Interviewer: What is the target, and where is the site?

Designer: It is an amniote subunit of cytochrome c oxidase. The site spans helices and a loop, and our binder is an antibody Fv. Every structure and effect on binding here is computed rather than measured.

Interviewer: The target sequence is: MQSVSAAILDTKKRKVPFTAPFDPRFPFTNQTRNCYQNYIDYYRCLKIMKTKGKDMQKCEWYHKVFKSLCPSSWVNQWDEQRKLGTFPGKI

The starting antibody is: VH: QVQLVQSGAEVKKPGASVKVSCKAFGYTFTRSFIHWVRQAPGQGLEWVGWIRPKKGKTNYAQKFQGRVTMTRDTSISTAYMELSRLRSDDTAVYYCARDSEVDFGFDIWGQGTMVTVSS VL: DIQMTQSPSSVSASVGDRVTIACRASESIFDLLNWYQQRPGKAPQLLIYAADSLESGVPSRFSGSGSGTDFTLTINSLQPEDFATYYCQQLLSTAWTFGGGTKLEIK

Predicted starting complex, target first:
């Protein structure tokens, strides 16, 4: 993947709206999987950072990506599923 | 019923130590972190630290580093917090709380243990 | 360390009123913020996680909003049981810092 950190820094320096850069795991039009994977990666990252006793700032990349790519209605549904224990993804 | 039950109130003199227990019921003790939070009379909440019962890893607030020790006994689903070299400003209610794996909130709290430090 | 500032420190309101309570972080904490309610003589209870998500069993009259540094807890149509102290908490850093609290009193 081309430097994801550089893309984030460039966005913050110019104070423009964040747009997720190219992710080679999702090279084509399947942005539904890209959205979903970043949602999962965010919550996995939070759990991992908590377990390591580290700040959760490193997880913000995944948060920005899924906020940019995912419809809010999907995120709301997935949040509810995680709360109810019916979420299909492994976190 | 999921709950955390804490040991009874303690009265200590300055310079002593106190060890508070927190027994978990109704859930898998090793799956969730246990946090300790204190509240001096009439004051707000102050985070003390956490323990991960699975492997016993801890993380302490800087203010308590060197004075607090958190341990657990997984065979009886119990977490402990020991605070040493007590002083009068350690007088507080000490709570244990479970960190929810799903929402990272403290969703279950013990009833609190009053620790009074007086000469 | 991240400082969490709540305002006001206390508020008086009547049953049926709409109340808002503010919480400000000294740096961005994204949406990593929880709200707790503490009734007198009781342990705190989780109300809201992730800034705006209601914990199971919390009445819909409670809502949270905000991201970054500025957050609010809103209670629509206050009930007698809502008179308590409310705390925000950040989860970004390893300090898990609480705000100073807002005491909500019946008028």
């Amino acid at each position: 993947m081309q430097s994801v950190s550089a893309a984030i820094l460039d966005t913050k320096k110019r104070k423009v709206p964040f747009t997720a850069p190219f992710d080679p795991r999702f090279p084509f039009t399947n942005q539904t999987r890209n959205c979903y994977q970043n949602y999962i990666d965010y919550y996995r990252c939070l759990k991992i950072m908590k377990t390591k006793g580290k700040d959760m700032q490193k997880c913000e990349w995944y948060h920005k990506v899924f906020k940019s790519l995912c419809p809010s209605s999907w995120v709301n549904q997935w949040d509810e599923q995680r709360k109810l224990g019916t979420f299909p993804g492994k976190i | 019923q999921v709950q955390l039950v804490q040991s009874g109130a303690e009265v200590k003199k300055p310079g002593a130590s106190v060890k508070v227990s927190c027994k978990a019921f109704g859930y898998t003790f090793t799956r969730s972190f246990i946090h300790w939070v204190r509240q001096a009379p009439g004051q707000g909440l102050e985070w003390v630290g956490w323990i991960r019962p699975k492997k016993g890893k801890t993380n302490y607030a800087q203010k308590f580093q060197g004075r607090v020790t958190m341990t657990r006994d997984t065979s009886i689903s119990t977490a402990y917090m020991e605070l040493s070299r007590l002083r009068s400003d350690d007088t507080a209610v000490y709570y244990c709380a479970r960190d929810s794996e799903v929402d990272f909130g403290f969703d279950i709290w013990g009833q609190g243990t009053m620790v009074t430090v007086s000469s | 360390d991240i400082q969490m500032t709540q305002s006001p420190s206390s508020v008086s309101a009547s049953v049926g009123d709409r109340v808002t309570i503010a919480c400000r972080a000294s740096e961005s904490i994204f949406d990593l913020l929880n709200w707790y309610q503490q009734r007198p003589g009781k342990a705190p209870q989780l109300l809201i996680y992730a800034a705006d998500s209601l914990e199971s069993g919390v009445p819909s009259r409670f809502s949270g909003s905000g991201s970054g540094t500025d957050f609010t807890l809103t209670i629509n149509s206050l009930q007698p049981e809502d008179f308590a102290t409310y705390y925000c908490q950040q989860l970004l850093s390893t300090a898990w810092t609480f705000g100073g609290g807002t005491k909500l009193e019946i008028k």

With each chain numbered sequentially, do heavy-chain Phe33Gln and light-chain Ser56Ile make a better or worse binder?

Designer: A worse one, by prediction. Phe33 rests against target Lys50, while Ser56 only grazes target Lys83. The edited design has no reliable pose, so its contacts cannot explain the drop. The start remains our baseline.

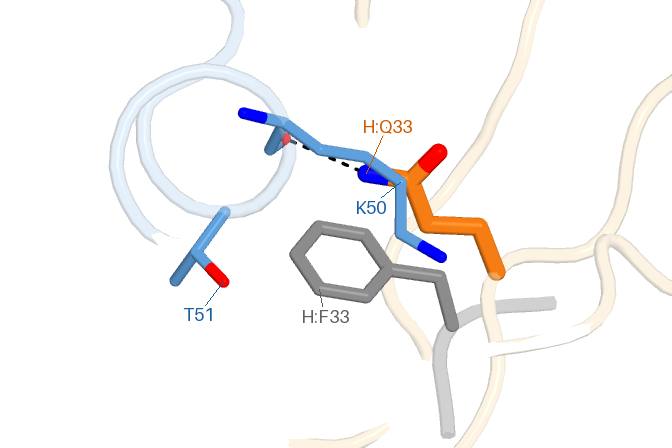
Heavy-chain Phe33Gln near target Lys50 and Thr51, with the old side chain gray, the new orange and target residues blue. In every panel, a dashed line is a polar contact in that particular model; only those that persist from model to model count as bonds in the text.

Interviewer: With light-chain Tyr49Phe and Leu91Asn, is binding stronger or weaker?

Designer: Far weaker, as modelled, so neither stays. Framework Tyr49 lies against target Lys83, and Leu91 brushes target Met56. One edit removes a hydroxyl and the other adds polarity, but with the new placement uncertain, I cannot blame either.

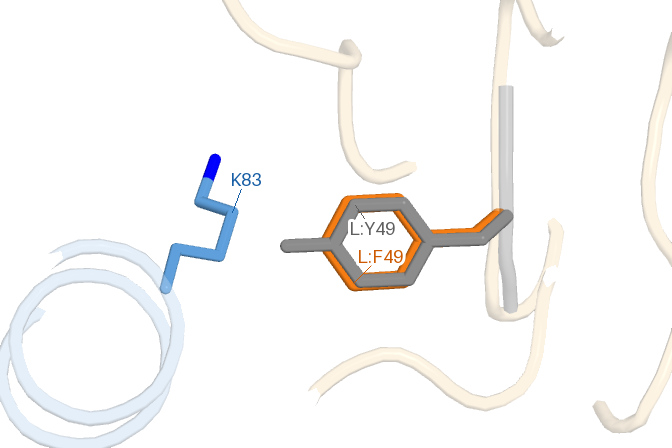
Light-chain Tyr49Phe beside target Lys83.

Interviewer: Rate heavy-chain Asp99Lys as positive, negative or null for affinity.

Designer: Strongly negative, the prediction says. Asp99 in CDR-H3 forms a salt bridge with target Lys50, and the variant finds no convincing pose. Reversing the charge probably turns attraction into repulsion. Asp99 stays.

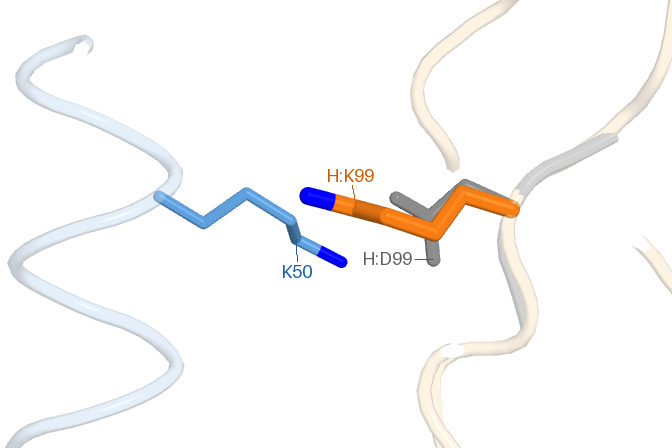
Heavy-chain Asp99Lys, laid onto the earlier pose, beside target Lys50.

Interviewer: Do heavy-chain Phe33Asp and light-chain Thr94Asn make it better or worse?

Designer: Predicted worse, so both are dropped. Phe33 loses the ring that meets target Lys50. Thr94 contacts target Gly53 and Lys54, with a backbone hydrogen bond to Asp55. Lost packing is plausible, but the new pose is too uncertain to tell.

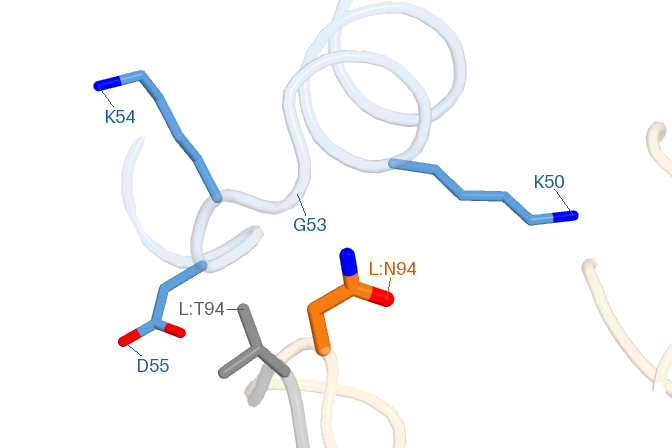
Light-chain Thr94Asn with target Lys50, Gly53, Lys54 and Asp55.

Interviewer: Would light-chain Asp31Glu and Ser53Lys give a stronger or weaker binder?

Designer: Stronger, by prediction, and this becomes the baseline. The longer Glu31 keeps the hydrogen bond to target His63 and adds packing there, despite approaching the like-charged target Glu60. Ser53 has no steady partner, whereas Lys53 just reaches target Asp79. Either edit could be responsible.

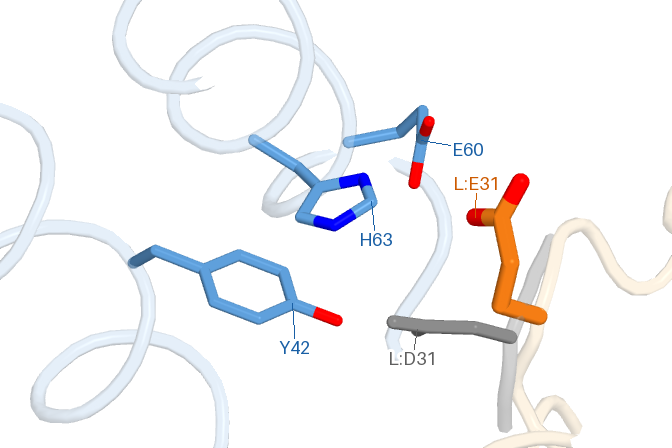
Light-chain Asp31Glu with target Tyr42, Glu60 and His63.

Interviewer: How do you rate light-chain Phe30Tyr for affinity?

Designer: Most likely null, as computed. Both rings sit against target Gln57 and Glu60, and the added hydroxyl finds no partner from this CDR-L1 position. The baseline stands.

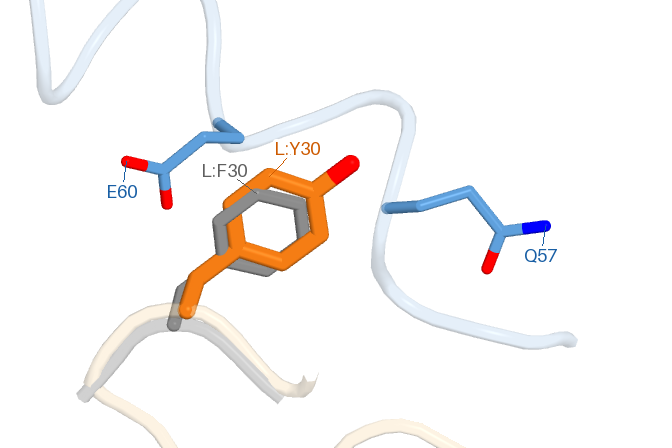
Light-chain Phe30Tyr beside target Gln57 and Glu60.

Interviewer: Is the design better or worse with heavy-chain Phe33Tyr and Glu101Asp?

Designer: Neither; it is predicted comparable, and is not kept. Tyr33 preserves the packing on target Lys50 and adds hydrogen bonding to target Thr51. The shorter Asp101 loses Glu101's salt bridge to target Lys47. Gain and loss may cancel, or both may matter little.

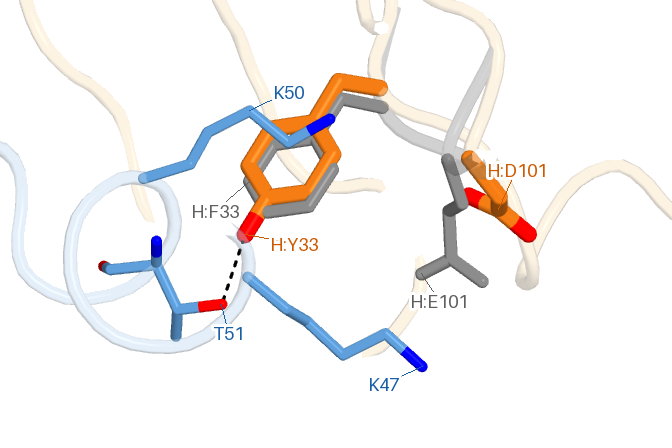
Heavy-chain Phe33Tyr and Glu101Asp with target Lys47, Lys50 and Thr51.

Interviewer: Stronger or weaker with light-chain Phe30Met and Ser56Met?

Designer: Modelled stronger, and both join the baseline. Where Phe30 meets target Gln57 and Glu60, Met30 meets target Tyr42, Glu60 and His63, suggesting that a flexible chain fits better. Light-chain Glu31 also stops crowding target Glu60. Light-chain position 56 merely trades a faint touch on target Lys83 for one on Leu84, though the edits' effects cannot be separated.

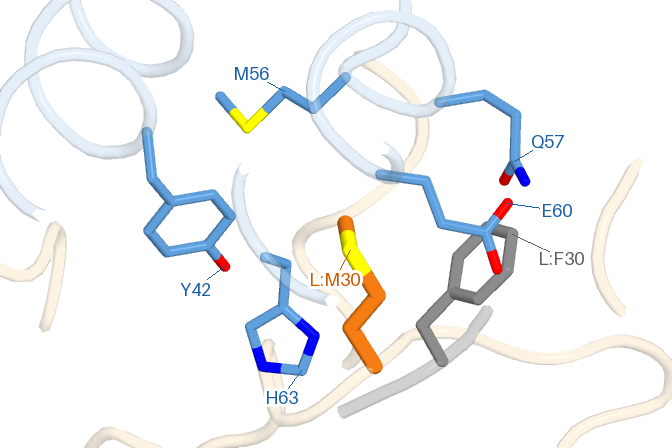
Light-chain Phe30Met with target Tyr42, Met56, Gln57, Glu60 and His63.

Interviewer: Positive, negative or null for light-chain Ser93Gly?

Designer: Positive, by prediction, so it is carried forward. Either residue only skims target Asp55, but its CDR-L3 neighbours adjust. Light-chain Leu92 shifts its packing from target Gln57 to Met56, and light-chain Thr94 swaps its backbone hydrogen bond to target Asp55 for packing. Glycine's flexibility may let the loop settle more comfortably.

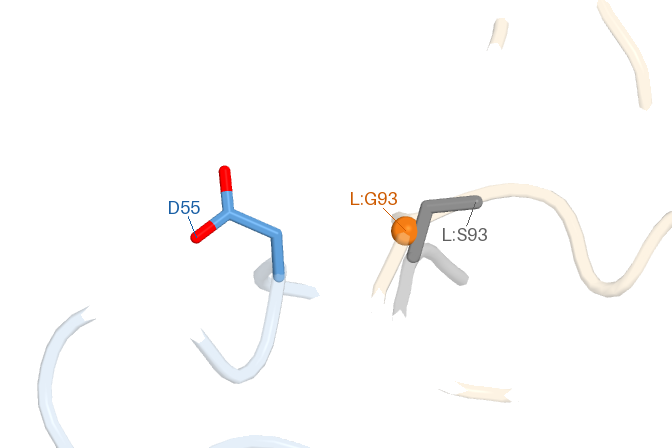
Light-chain Ser93Gly beside target Asp55.

Interviewer: Do heavy-chain Asp103Gln and light-chain Met30Arg make a better or worse binder?

Designer: A far worse one, as modelled, and the baseline holds. Gln103 still touches target Lys83 but lacks Asp103's salt bridge. Arg30 gains a hydrogen bond to the backbone of target Met56, yet gives up Met30's packing on that residue and target Tyr42. Both the lost charge pair and the lost hydrophobic contact may contribute.

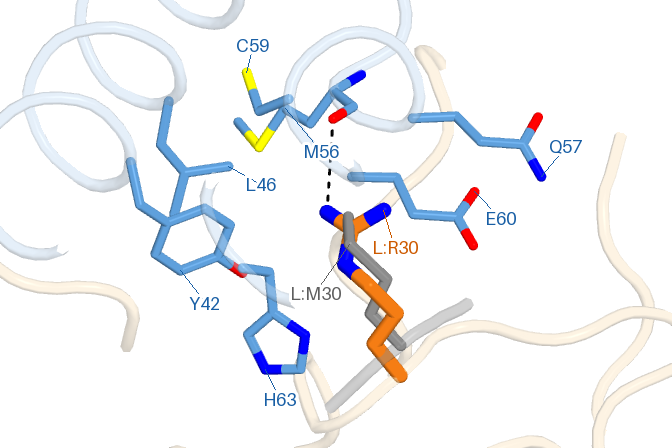
Light-chain Met30Arg amid target residues including Tyr42, Met56, Glu60 and His63.

Interviewer: Would heavy-chain Asp103Gly with light-chain Leu92Ile be stronger or weaker?

Designer: Weaker is the prediction, so neither is adopted. Gly103 has no side chain to pair with target Lys83. Ile92 retains Leu92's backbone hydrogen bond and packing with target Met56, and adds target Gln57. That points toward the missing salt bridge, without isolating it.

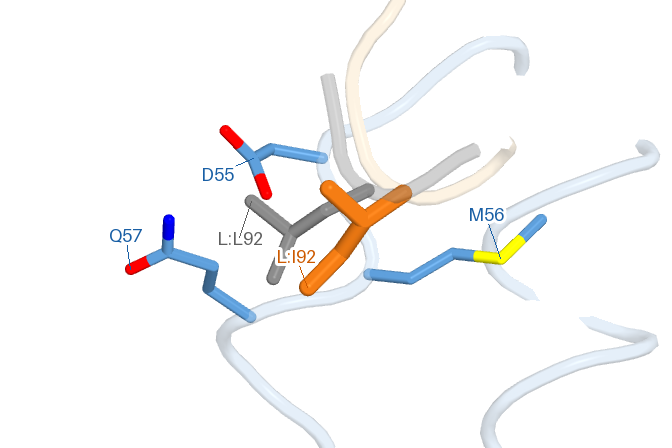
Light-chain Leu92Ile with target Asp55, Met56 and Gln57.

Interviewer: Rate light-chain Glu27Ile for affinity.

Designer: Expected to be null, leaving the baseline unchanged. Both side chains hardly reach target Gln57, so this position is probably too peripheral for the swap to matter.

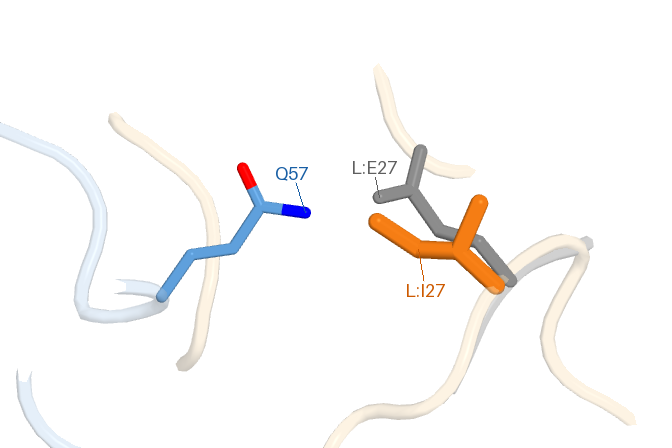
Light-chain Glu27Ile near target Gln57.

Interviewer: Better or worse with light-chain Leu92Arg?

Designer: Neither; it is computed as comparable, so Leu92 stays. Arg92 keeps the backbone bond and packing with target Met56, and adds a salt bridge to target Asp55. Meanwhile heavy-chain Val102 loses its backbone hydrogen bond to target Arg82, perhaps offsetting the gain.

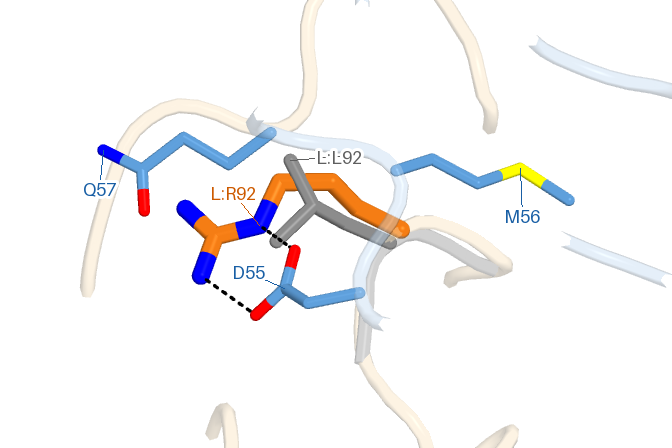
Light-chain Leu92Arg with target Asp55, Met56 and Gln57.

Interviewer: If heavy-chain Val102Leu and Phe104Leu are made, is binding stronger or weaker?

Designer: Predicted weaker, and both are set aside. Val102 has packing and a backbone bond with target Arg82, while Leu102 only grazes it and target Tyr43. Phe104 spans target Leu46 and Lys50, but Leu104 reaches only Lys50. Heavy-chain Asp103 also switches its salt bridge from target Lys83 to Arg82. Shape seems to count here, beyond being hydrophobic.

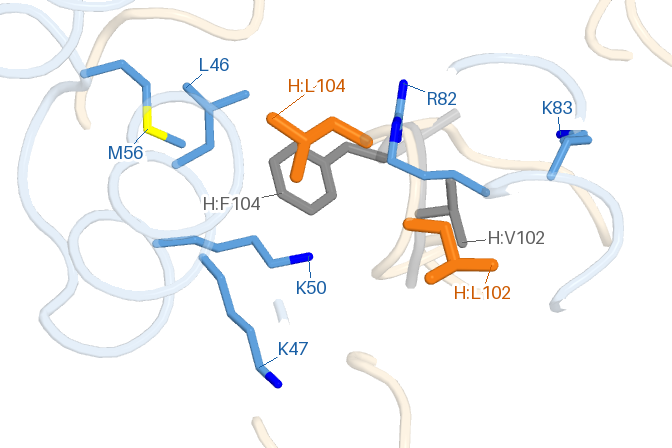
Heavy-chain Val102Leu and Phe104Leu amid target residues including Leu46, Lys50, Arg82 and Lys83.

Interviewer: Is light-chain Lys53Gln positive, negative or null?

Designer: Negative, as modelled, so Lys53 stays. In this baseline it lies against target Asp79 and forms a salt bridge, whereas neutral Gln53 holds no steady contact. Target Lys83 also loses its bridges to heavy-chain Asp103 and light-chain Glu55, suggesting that Lys53 steadies a wider charge network.

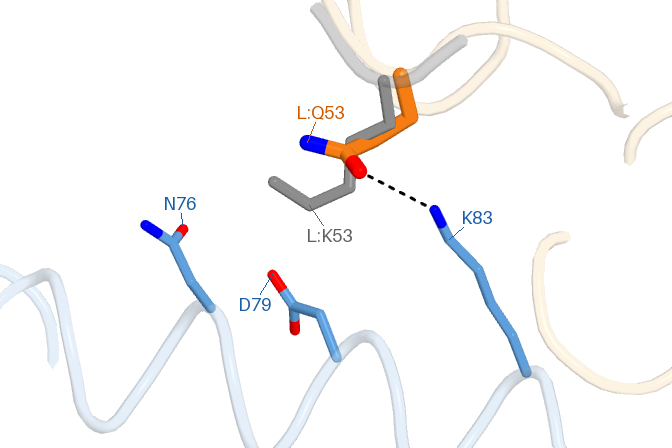
Light-chain Lys53Gln with target Asn76, Asp79 and Lys83.

Interviewer: Does heavy-chain Trp50Tyr make it better or worse?

Designer: Neither; the prediction is comparable, and Trp50 remains. Its packing on target Gly53 gives way to a hydrogen bond from Tyr50 to the backbone of target Lys50, apparently an even trade.

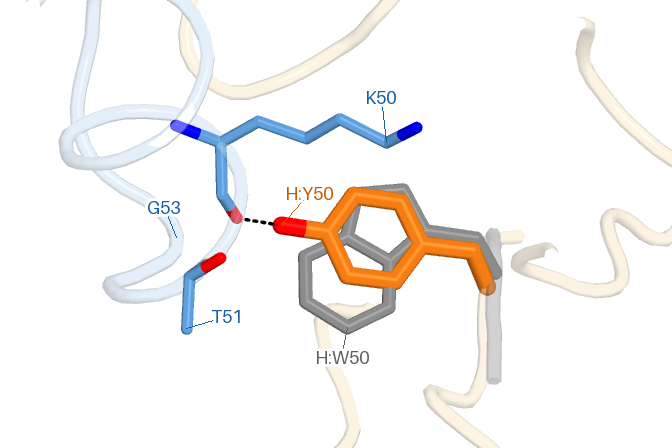
Heavy-chain Trp50Tyr with target Lys50, Thr51 and Gly53.

Interviewer: Which design is best overall?

Designer: The one carrying light-chain Phe30Met, Asp31Glu, Ser53Lys, Ser56Met and Ser93Gly. It is predicted to bind far better than the start, with a confidently modelled interface.

Its sequence is: VH: QVQLVQSGAEVKKPGASVKVSCKAFGYTFTRSFIHWVRQAPGQGLEWVGWIRPKKGKTNYAQKFQGRVTMTRDTSISTAYMELSRLRSDDTAVYYCARDSEVDFGFDIWGQGTMVTVSS VL: DIQMTQSPSSVSASVGDRVTIACRASESIMELLNWYQQRPGKAPQLLIYAADKLEMGVPSRFSGSGSGTDFTLTINSLQPEDFATYYCQQLLGTAWTFGGGTKLEIK

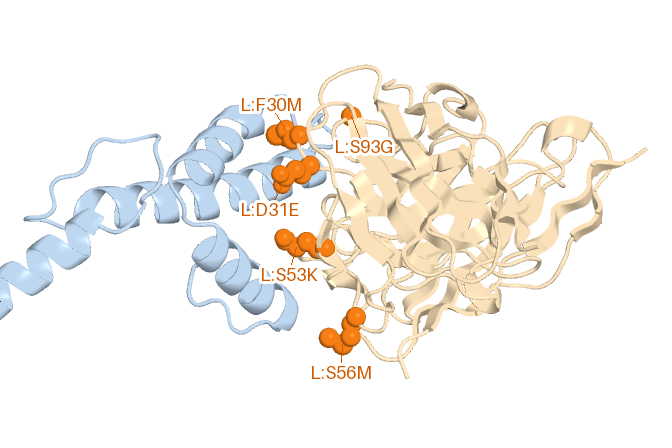
The whole final complex, with the target pale blue, the binder pale orange and side chains that differ from the start as orange spheres.

Interviewer: So what does this target want from a binder?

Designer: The predictions favor matched charges: heavy-chain Asp99 for target Lys50, light-chain Lys53 for target Asp79, and probably heavy-chain Asp103 for target Lys83. In the best design, light-chain Glu55 and Glu31 also pair with target Lys83 and Lys67, respectively.

They also favor aromatic rings at heavy-chain 33 and 104 around target Lys50, and a flexible hydrophobic residue at light-chain 30 against target Tyr42 and Met56, though that evidence comes from paired edits. Glycine suits light-chain 93, beside the backbone bond from light-chain 92 to target Met56.

They argue against reversing or neutralizing the charges at heavy-chain 99 and 103 or light-chain 53, and against shrinking those rings. An extra polar contact brings no predicted gain in designs that give up another contact for it.